User: The target is peroxiredoxin from Nitrospirota.

Target sequence: MAAEMLGIMITKYEHPKHIVGIVKAARAAGRPVTIFLTDEGVRFTKDPTFLELITLDGVEISSCDHSRERVGIEEKADGISYGTQYNNAGMLQDSARVLVF

Starting minibinder: NKQKARQLPPPKGAKPGLLGLEIDDPEVGQKYHAIYVFKKKPILVFDKDWRSLSLQKPDSKDNKKKRILRLKIRFRNQNGELRRLKVRVKYKRQ

Computed backbone of the complex, before any changes:
């Protein structure tokens, strides 16, 4: 399981439909997906196209809590885990492949 | 021209195989915080400041017996300066 996991680190708030497409393709191929939102990428927690991924089986979404506060997003989104750079490092450790946006 | 690094204590509950580092860069008066991920193809995650990350695939040599990690890294720091550092850290067993 962990050896086949796709890790996606998102640092910019760009191209939500492209990211959703990549995640759906990975899930169709049977790969678990873990997503870490940081920097401006945390704005995806307010993006309705991206948020559809929360209900997609086999997808885990985490966000940097410090970045959330810095960009001024006061509420944490339901279905998203909030953490630190150590959580990001753990995701990278567990992922067989990593994409960075 | 070798910079020393210090192991930082991990936060409670941190997964094994993660090494927090403080790296001195006295030539430009900077200190960097990073997390080295012990895996077959190691990764260094730079926390250049509280606002952003950068990833590195370091040229690393890990002597597990002596617990000495040597890194050669190239990155652009938070002031935009291109840095080439040779880093040595003696780390404790986790």
């Amino acid at each position: 399981m962990a050896a086949e996991m796709l890790g996606i680190m998102i640092t910019k708030y760009e191209h939500p439909k492209h990211i959703v497409g990549i995640v759906k393709a990975a899930r169709a191929a049977g790969r678990p997906v873990t997503i870490f939102l940081t920097d401006e990428g945390v704005r995806f927690t307010k993006d309705p196209t991206f948020l559809e991924l929360i209900t997609l089986d086999g997808v885990e979404i985490s966000s940097c809590d410090h970045s959330r506060e810095r960009v001024g997003i006061e509420e944490k989104a339901d279905g998203i885990s909030y953490g630190t750079q150590y959580n990001n490092a753990g995701m990278l450790q567990d992922s067989a492949r990593v994409l960075v946006f | 021209n070798k910079q020393k690094a210090r192991q930082l204590p991990p936060p409670k509950g941190a997964k094994p195989g993660l090494l927090g580092l403080e790296i001195d860069d006295p030539e430009v008066g900077q200190k960097y915080h990073a997390i080295y991920v012990f895996k077959k193809k190691p990764i260094l995650v730079f926390d250049k400041d509280w606002r952003s990350l950068s990833l590195q695939k370091p040229d690393s040599k890990d002597n597990k017996k002596k617990r000495i990690l040597r890194l050669k890294i190239r990155f652009r720091n938070q002031n935009g300066e291109l840095r080439r550092l040779k880093v040595r850290v003696k780390y404790k067993r986790q």

Every structure and every verdict on binding here is computed rather than measured. What does K15I do in the binder?

Reply: K15I is predicted to destabilize the complex severely. In the starting design, this loop lysine forms a salt bridge with target D94. Isoleucine has no charge to offer, and the variant cannot be placed reliably on the target. A short, branched hydrocarbon probably suits this polar spot poorly. K15 stays.

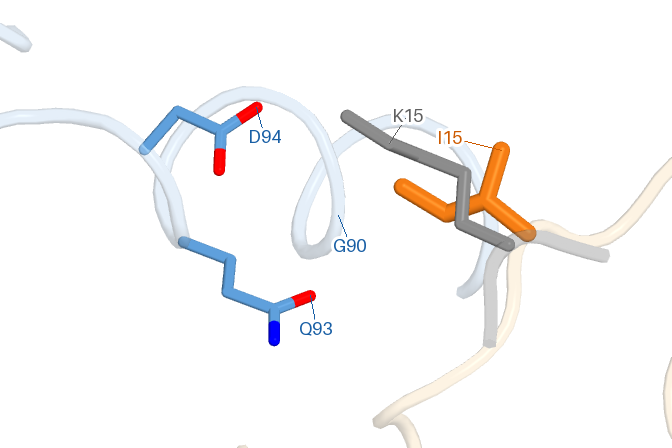
K15I near target G90, Q93 and D94, with the old side chain gray, the new one orange and target residues blue. Throughout, dashed lines are the polar contacts of just the one model drawn; only those that persist from model to model count as bonds in the text.

User: What about L21F/I43L/D62T?

Reply: Predicted affinity rises, and this variant becomes the parent sequence. All three positions lie in strands, but 21 and 62 make no lasting target contact before or after. I43 rests against target L92, whereas L43 only grazes L92 and V98. Meanwhile, binder L55 gains packing against target L92 and V100. The hydrophobic surfaces may fit together better, though no single substitution can take the credit.

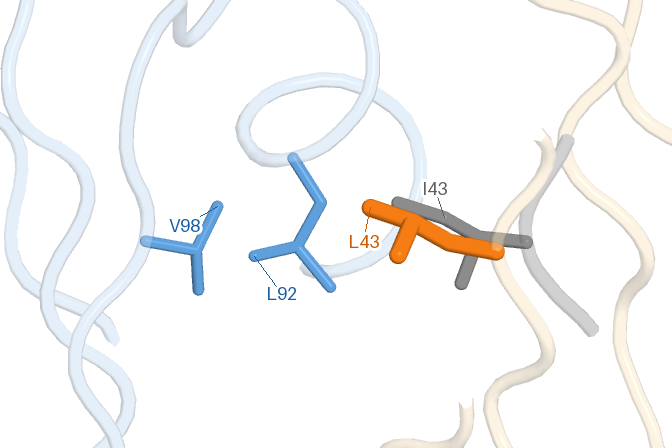
I43L beside target L92 and V98.

User: How does K61E fare?

Reply: K61E is computed to be favorable and is carried forward. Neither side chain at this strand position steadily touches the target. Elsewhere, binder K15 gains a hydrogen bond to the backbone of target G90, but the contacts do not show how the charge reversal would bring that about.

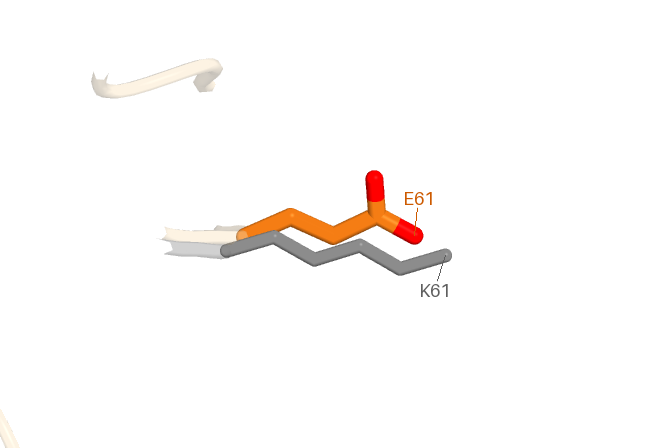
K61E, with no target residue close enough to draw.

User: And L18Y/W50Y?

Reply: Predicted affinity falls sharply, so the pair is dropped. In the parent sequence, strand residue L18 lies against target Y86, A89 and Q93, and loop residue W50 against target H66. The variant has no dependable bound arrangement. Tyrosine may be too bulky at 18, but the loss of the tryptophan could also matter.

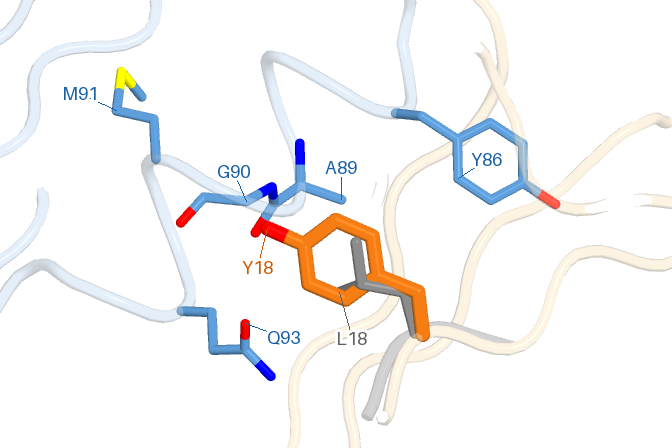
L18Y laid onto the parent sequence's pose, with target Y86, A89, G90, M91 and Q93.

User: What happens with P11L?

Reply: P11L is computed to be strongly unfavorable, and proline is retained. P11 sits in a loop against the ring of target Y86, while the leucine variant yields no trustworthy placement. Proline restricts the backbone, so it may both supply a packing surface and hold the loop in shape.

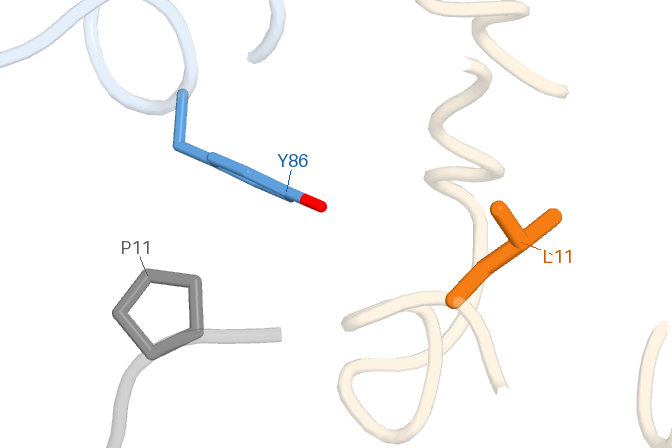
P11L superimposed on the parent sequence's pose, beside target Y86.

User: What does L55K do?

Reply: It is predicted to destabilize the complex greatly and is not kept. From its strand, L55 meets a hydrophobic patch of target L92, V98 and V100. How the lysine variant would sit is unresolved, but burying a charge among those side chains would probably be costly.

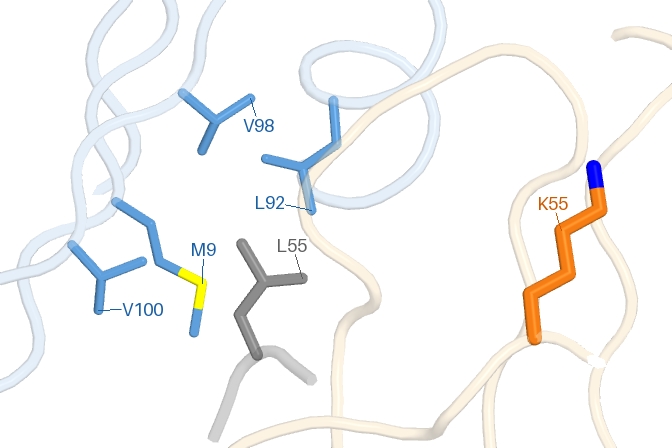
L55K overlaid on the parent sequence's pose, with target M9, L92, V98 and V100.

User: How about K15Y?

Reply: K15Y is predicted to stabilize the complex and joins the parent sequence. Lysine's links to target D94 and G90 give way to tyrosine packing against target Y86 and hydrogen bonding to N87. The binder also shifts. Its K39 loses hydrogen bonds to the target backbone at L92 and S95, while its K40 gains them at Q93 and S95. Binder P42 picks up target L92, and binder L18 leaves target Q93. Unlike isoleucine, both lysine and tyrosine have a long reach and a polar tip, which may be what this position needs.

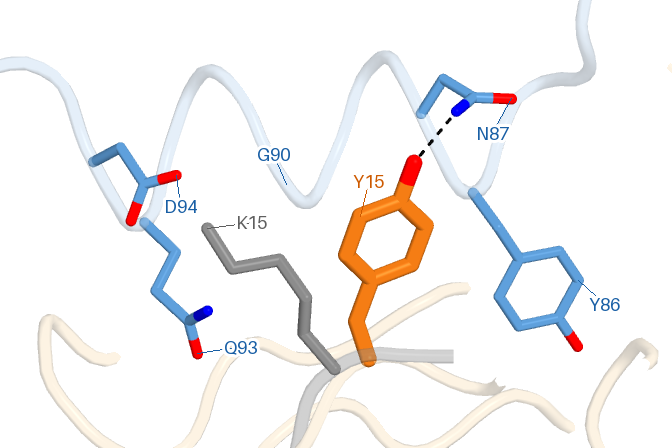
K15Y among target Y86, N87, G90, Q93 and D94.

User: What is the effect of D49N?

Reply: Predicted affinity rises, so N49 is adopted. This loop residue hydrogen bonds through its backbone to target R70 both before and after. The substitution removes a negative charge while keeping a similar shape, but the unchanged contact does not explain the gain.

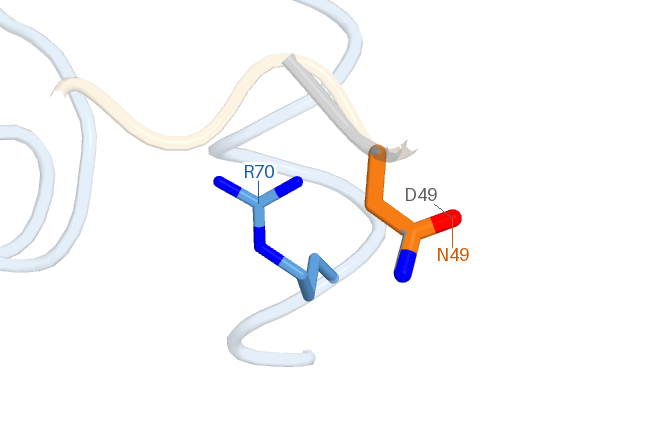
D49N next to target R70.

User: And L18F?

Reply: L18F is computed to be highly unfavorable, and leucine stays. L18 fits against Y86 and A89 on a target helix, whereas the variant settles into no convincing pose. Phenylalanine is also hydrophobic, so the likely problem is size or shape, consistent with the earlier variant containing L18Y.

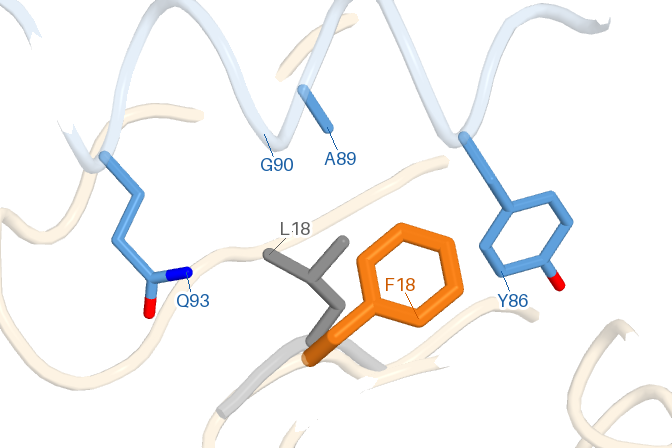
L18F laid onto the parent sequence's pose, with target Y86, A89, G90 and Q93.

User: What comes of P16D/L18S?

Reply: Predicted affinity falls steeply, and neither is kept. Loop residue P16 makes a backbone hydrogen bond to target Q93, while D16 has no steady contact. S18 only brushes target Y86 and A89, where leucine packs. Binder I35 also loses target A89, and binder W50 loses its backbone bond to target Q85, although binder Y15 and K39 gain contacts with target Q93. A looser loop and an underfilled space at 18 could both contribute.

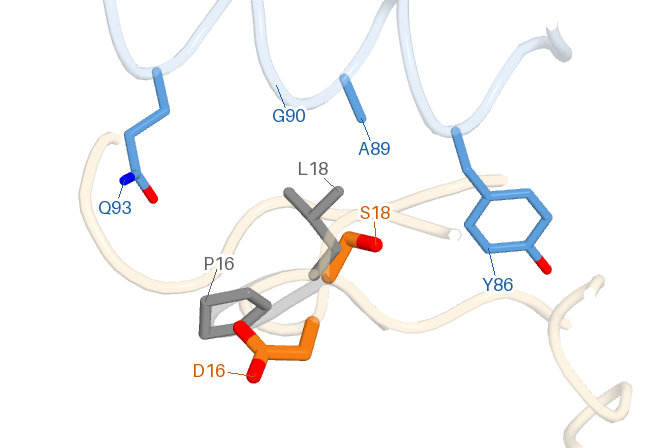
P16D/L18S facing target Y86, A89, G90 and Q93.

User: What about P9F/L18E?

Reply: This pair is predicted to destabilize the complex severely and is discarded. Loop residue P9 only skims target Y86, while binder L18 packs against target Y86 and A89. The variant's contacts cannot be read with confidence. A carboxylate on that nonpolar surface is a plausible cause, though P9F cannot be cleared.

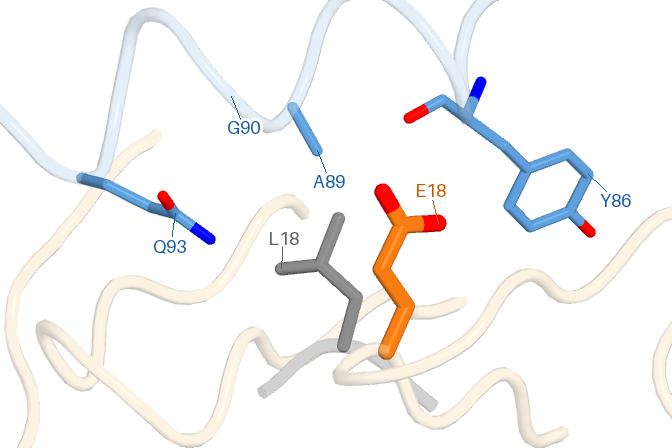
L18E with target Y86, A89, G90 and Q93.

User: How does F46Y do?

Reply: Predicted affinity is about the same, so F46 remains. Either ring at this strand position lies against target Q85, and tyrosine adds a hydrogen bond to it. Losses elsewhere may offset that bond: binder K40 and L44 stop packing against target Q93 and N88, respectively, and binder W50 loses its backbone bond to target Q85.

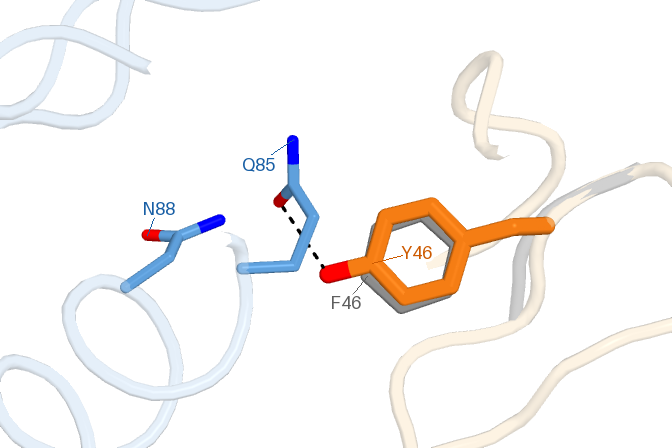
F46Y beside target Q85 and N88.

User: And P10N?

Reply: P10N is computed to be roughly neutral and is not adopted. Both residues at this loop position make only glancing contact with target Y86. The backbone bonds from binder P16 to target Q93 and from binder W50 to target Q85 disappear, suggesting that neither is essential.

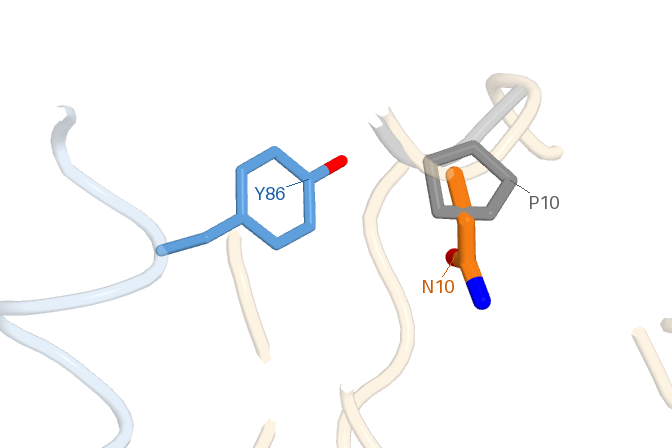
P10N near target Y86.

User: What does Y15K/P42R do?

Reply: Together they are predicted to stabilize the complex, and both enter the parent sequence. Position 15 trades packing against target Y86 for the restored salt bridge with target D94. Strand residue P42 touches target L92, but R42 has no steady partner, and binder K40 loses its bond to the backbone of target Q93. The salt bridge may help, yet tyrosine is favored over lysine in the earlier background, so the gain could depend on R42 or on the combination.

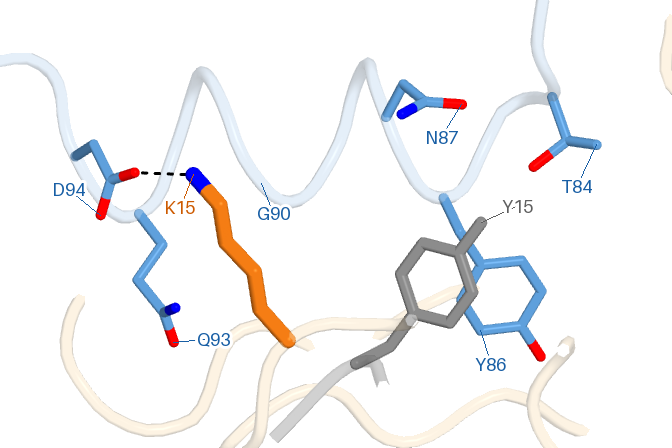
Y15K among target T84, Y86, N87, G90, Q93 and D94.

User: How about P9D?

Reply: Predicted affinity hardly moves, and the parent sequence stands. Aspartate, like proline, sits at the fringe of target Y86, while binder P10 gains packing against that ring. This loop position is probably exposed enough to tolerate a charge.

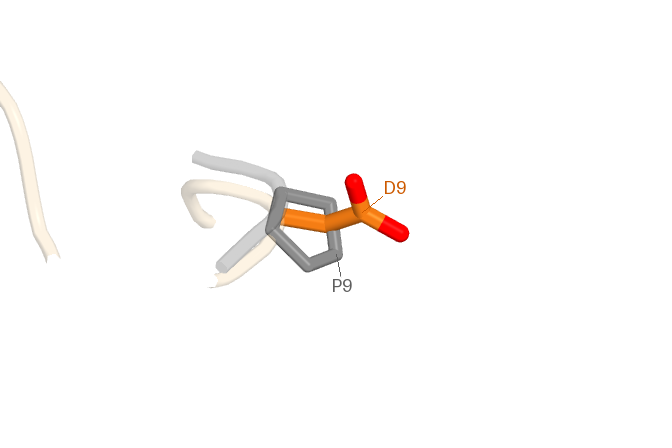
P9D, with no target residue near enough to draw.

User: What happens with L8K?

Reply: L8K leaves computed affinity essentially unchanged and is not carried forward. Either side chain in this loop scarcely reaches target Y86. Binder P10 and K39 gain packing against target Y86 and Q93, respectively, while binder W50 loses its backbone bond to target Q85. Position 8 seems too peripheral to matter much.

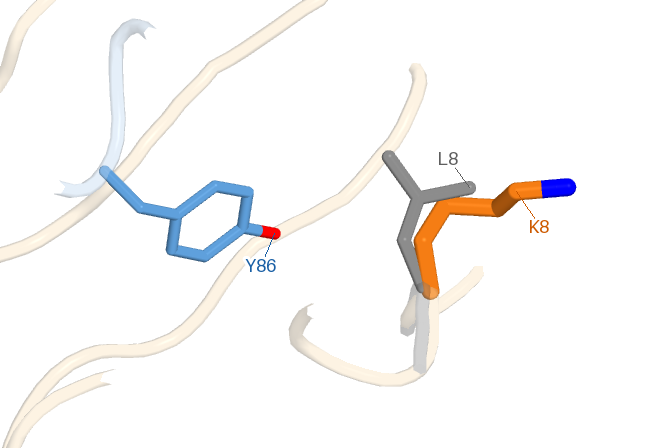
L8K near target Y86.

User: Which design is best overall, and what does this target want from a binder?

Reply: The best carries L21F/P42R/I43L/D49N/K61E/D62T, with lysine back at 15. Its predicted affinity is far above that of the start, and its interface is modelled with confidence.

Final sequence: NKQKARQLPPPKGAKPGLLGFEIDDPEVGQKYHAIYVFKKKRLLVFDKNWRSLSLQKPDSETNKKKRILRLKIRFRNQNGELRRLKVRVKYKRQ

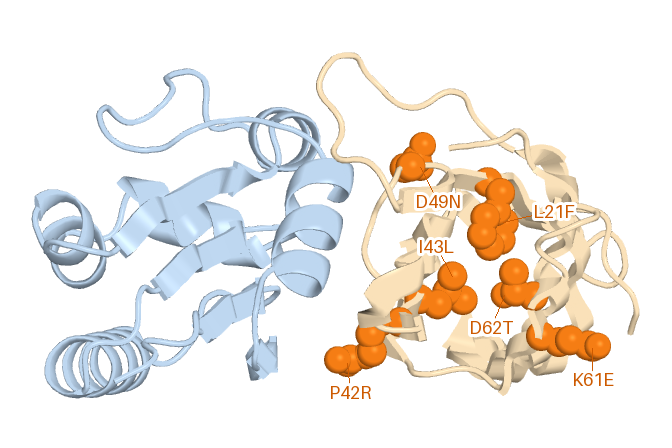
The whole final complex, with the target pale blue, the binder pale orange and side chains that differ from the start as orange spheres.

The predictions favor a closely fitted hydrophobic face against the target helix spanning Q85 to Q93, supplied by binder strand residues L18, I35, V37, L44, F46 and L55, with P11 against target Y86. Polar loop contacts surround it. Binder K15 pairs with target D94, although tyrosine also serves at 15 through different contacts. Binder K40 bonds to the target backbone at L92 and S95, the backbone of binder N49 to target R70, and binder S52 to target D39.

They also favor keeping proline at 11, leucine at 18, a hydrophobic side chain at 55 and a long, polar-tipped one at 15, with asparagine over aspartate at 49. They argue against P11L, K15I and L55K, and against aromatic, small polar or acidic residues at 18, though only L18F is tested alone there. The single substitutions at 8, 9 and 10, like the added hydroxyl at 46, bring no clear predicted benefit.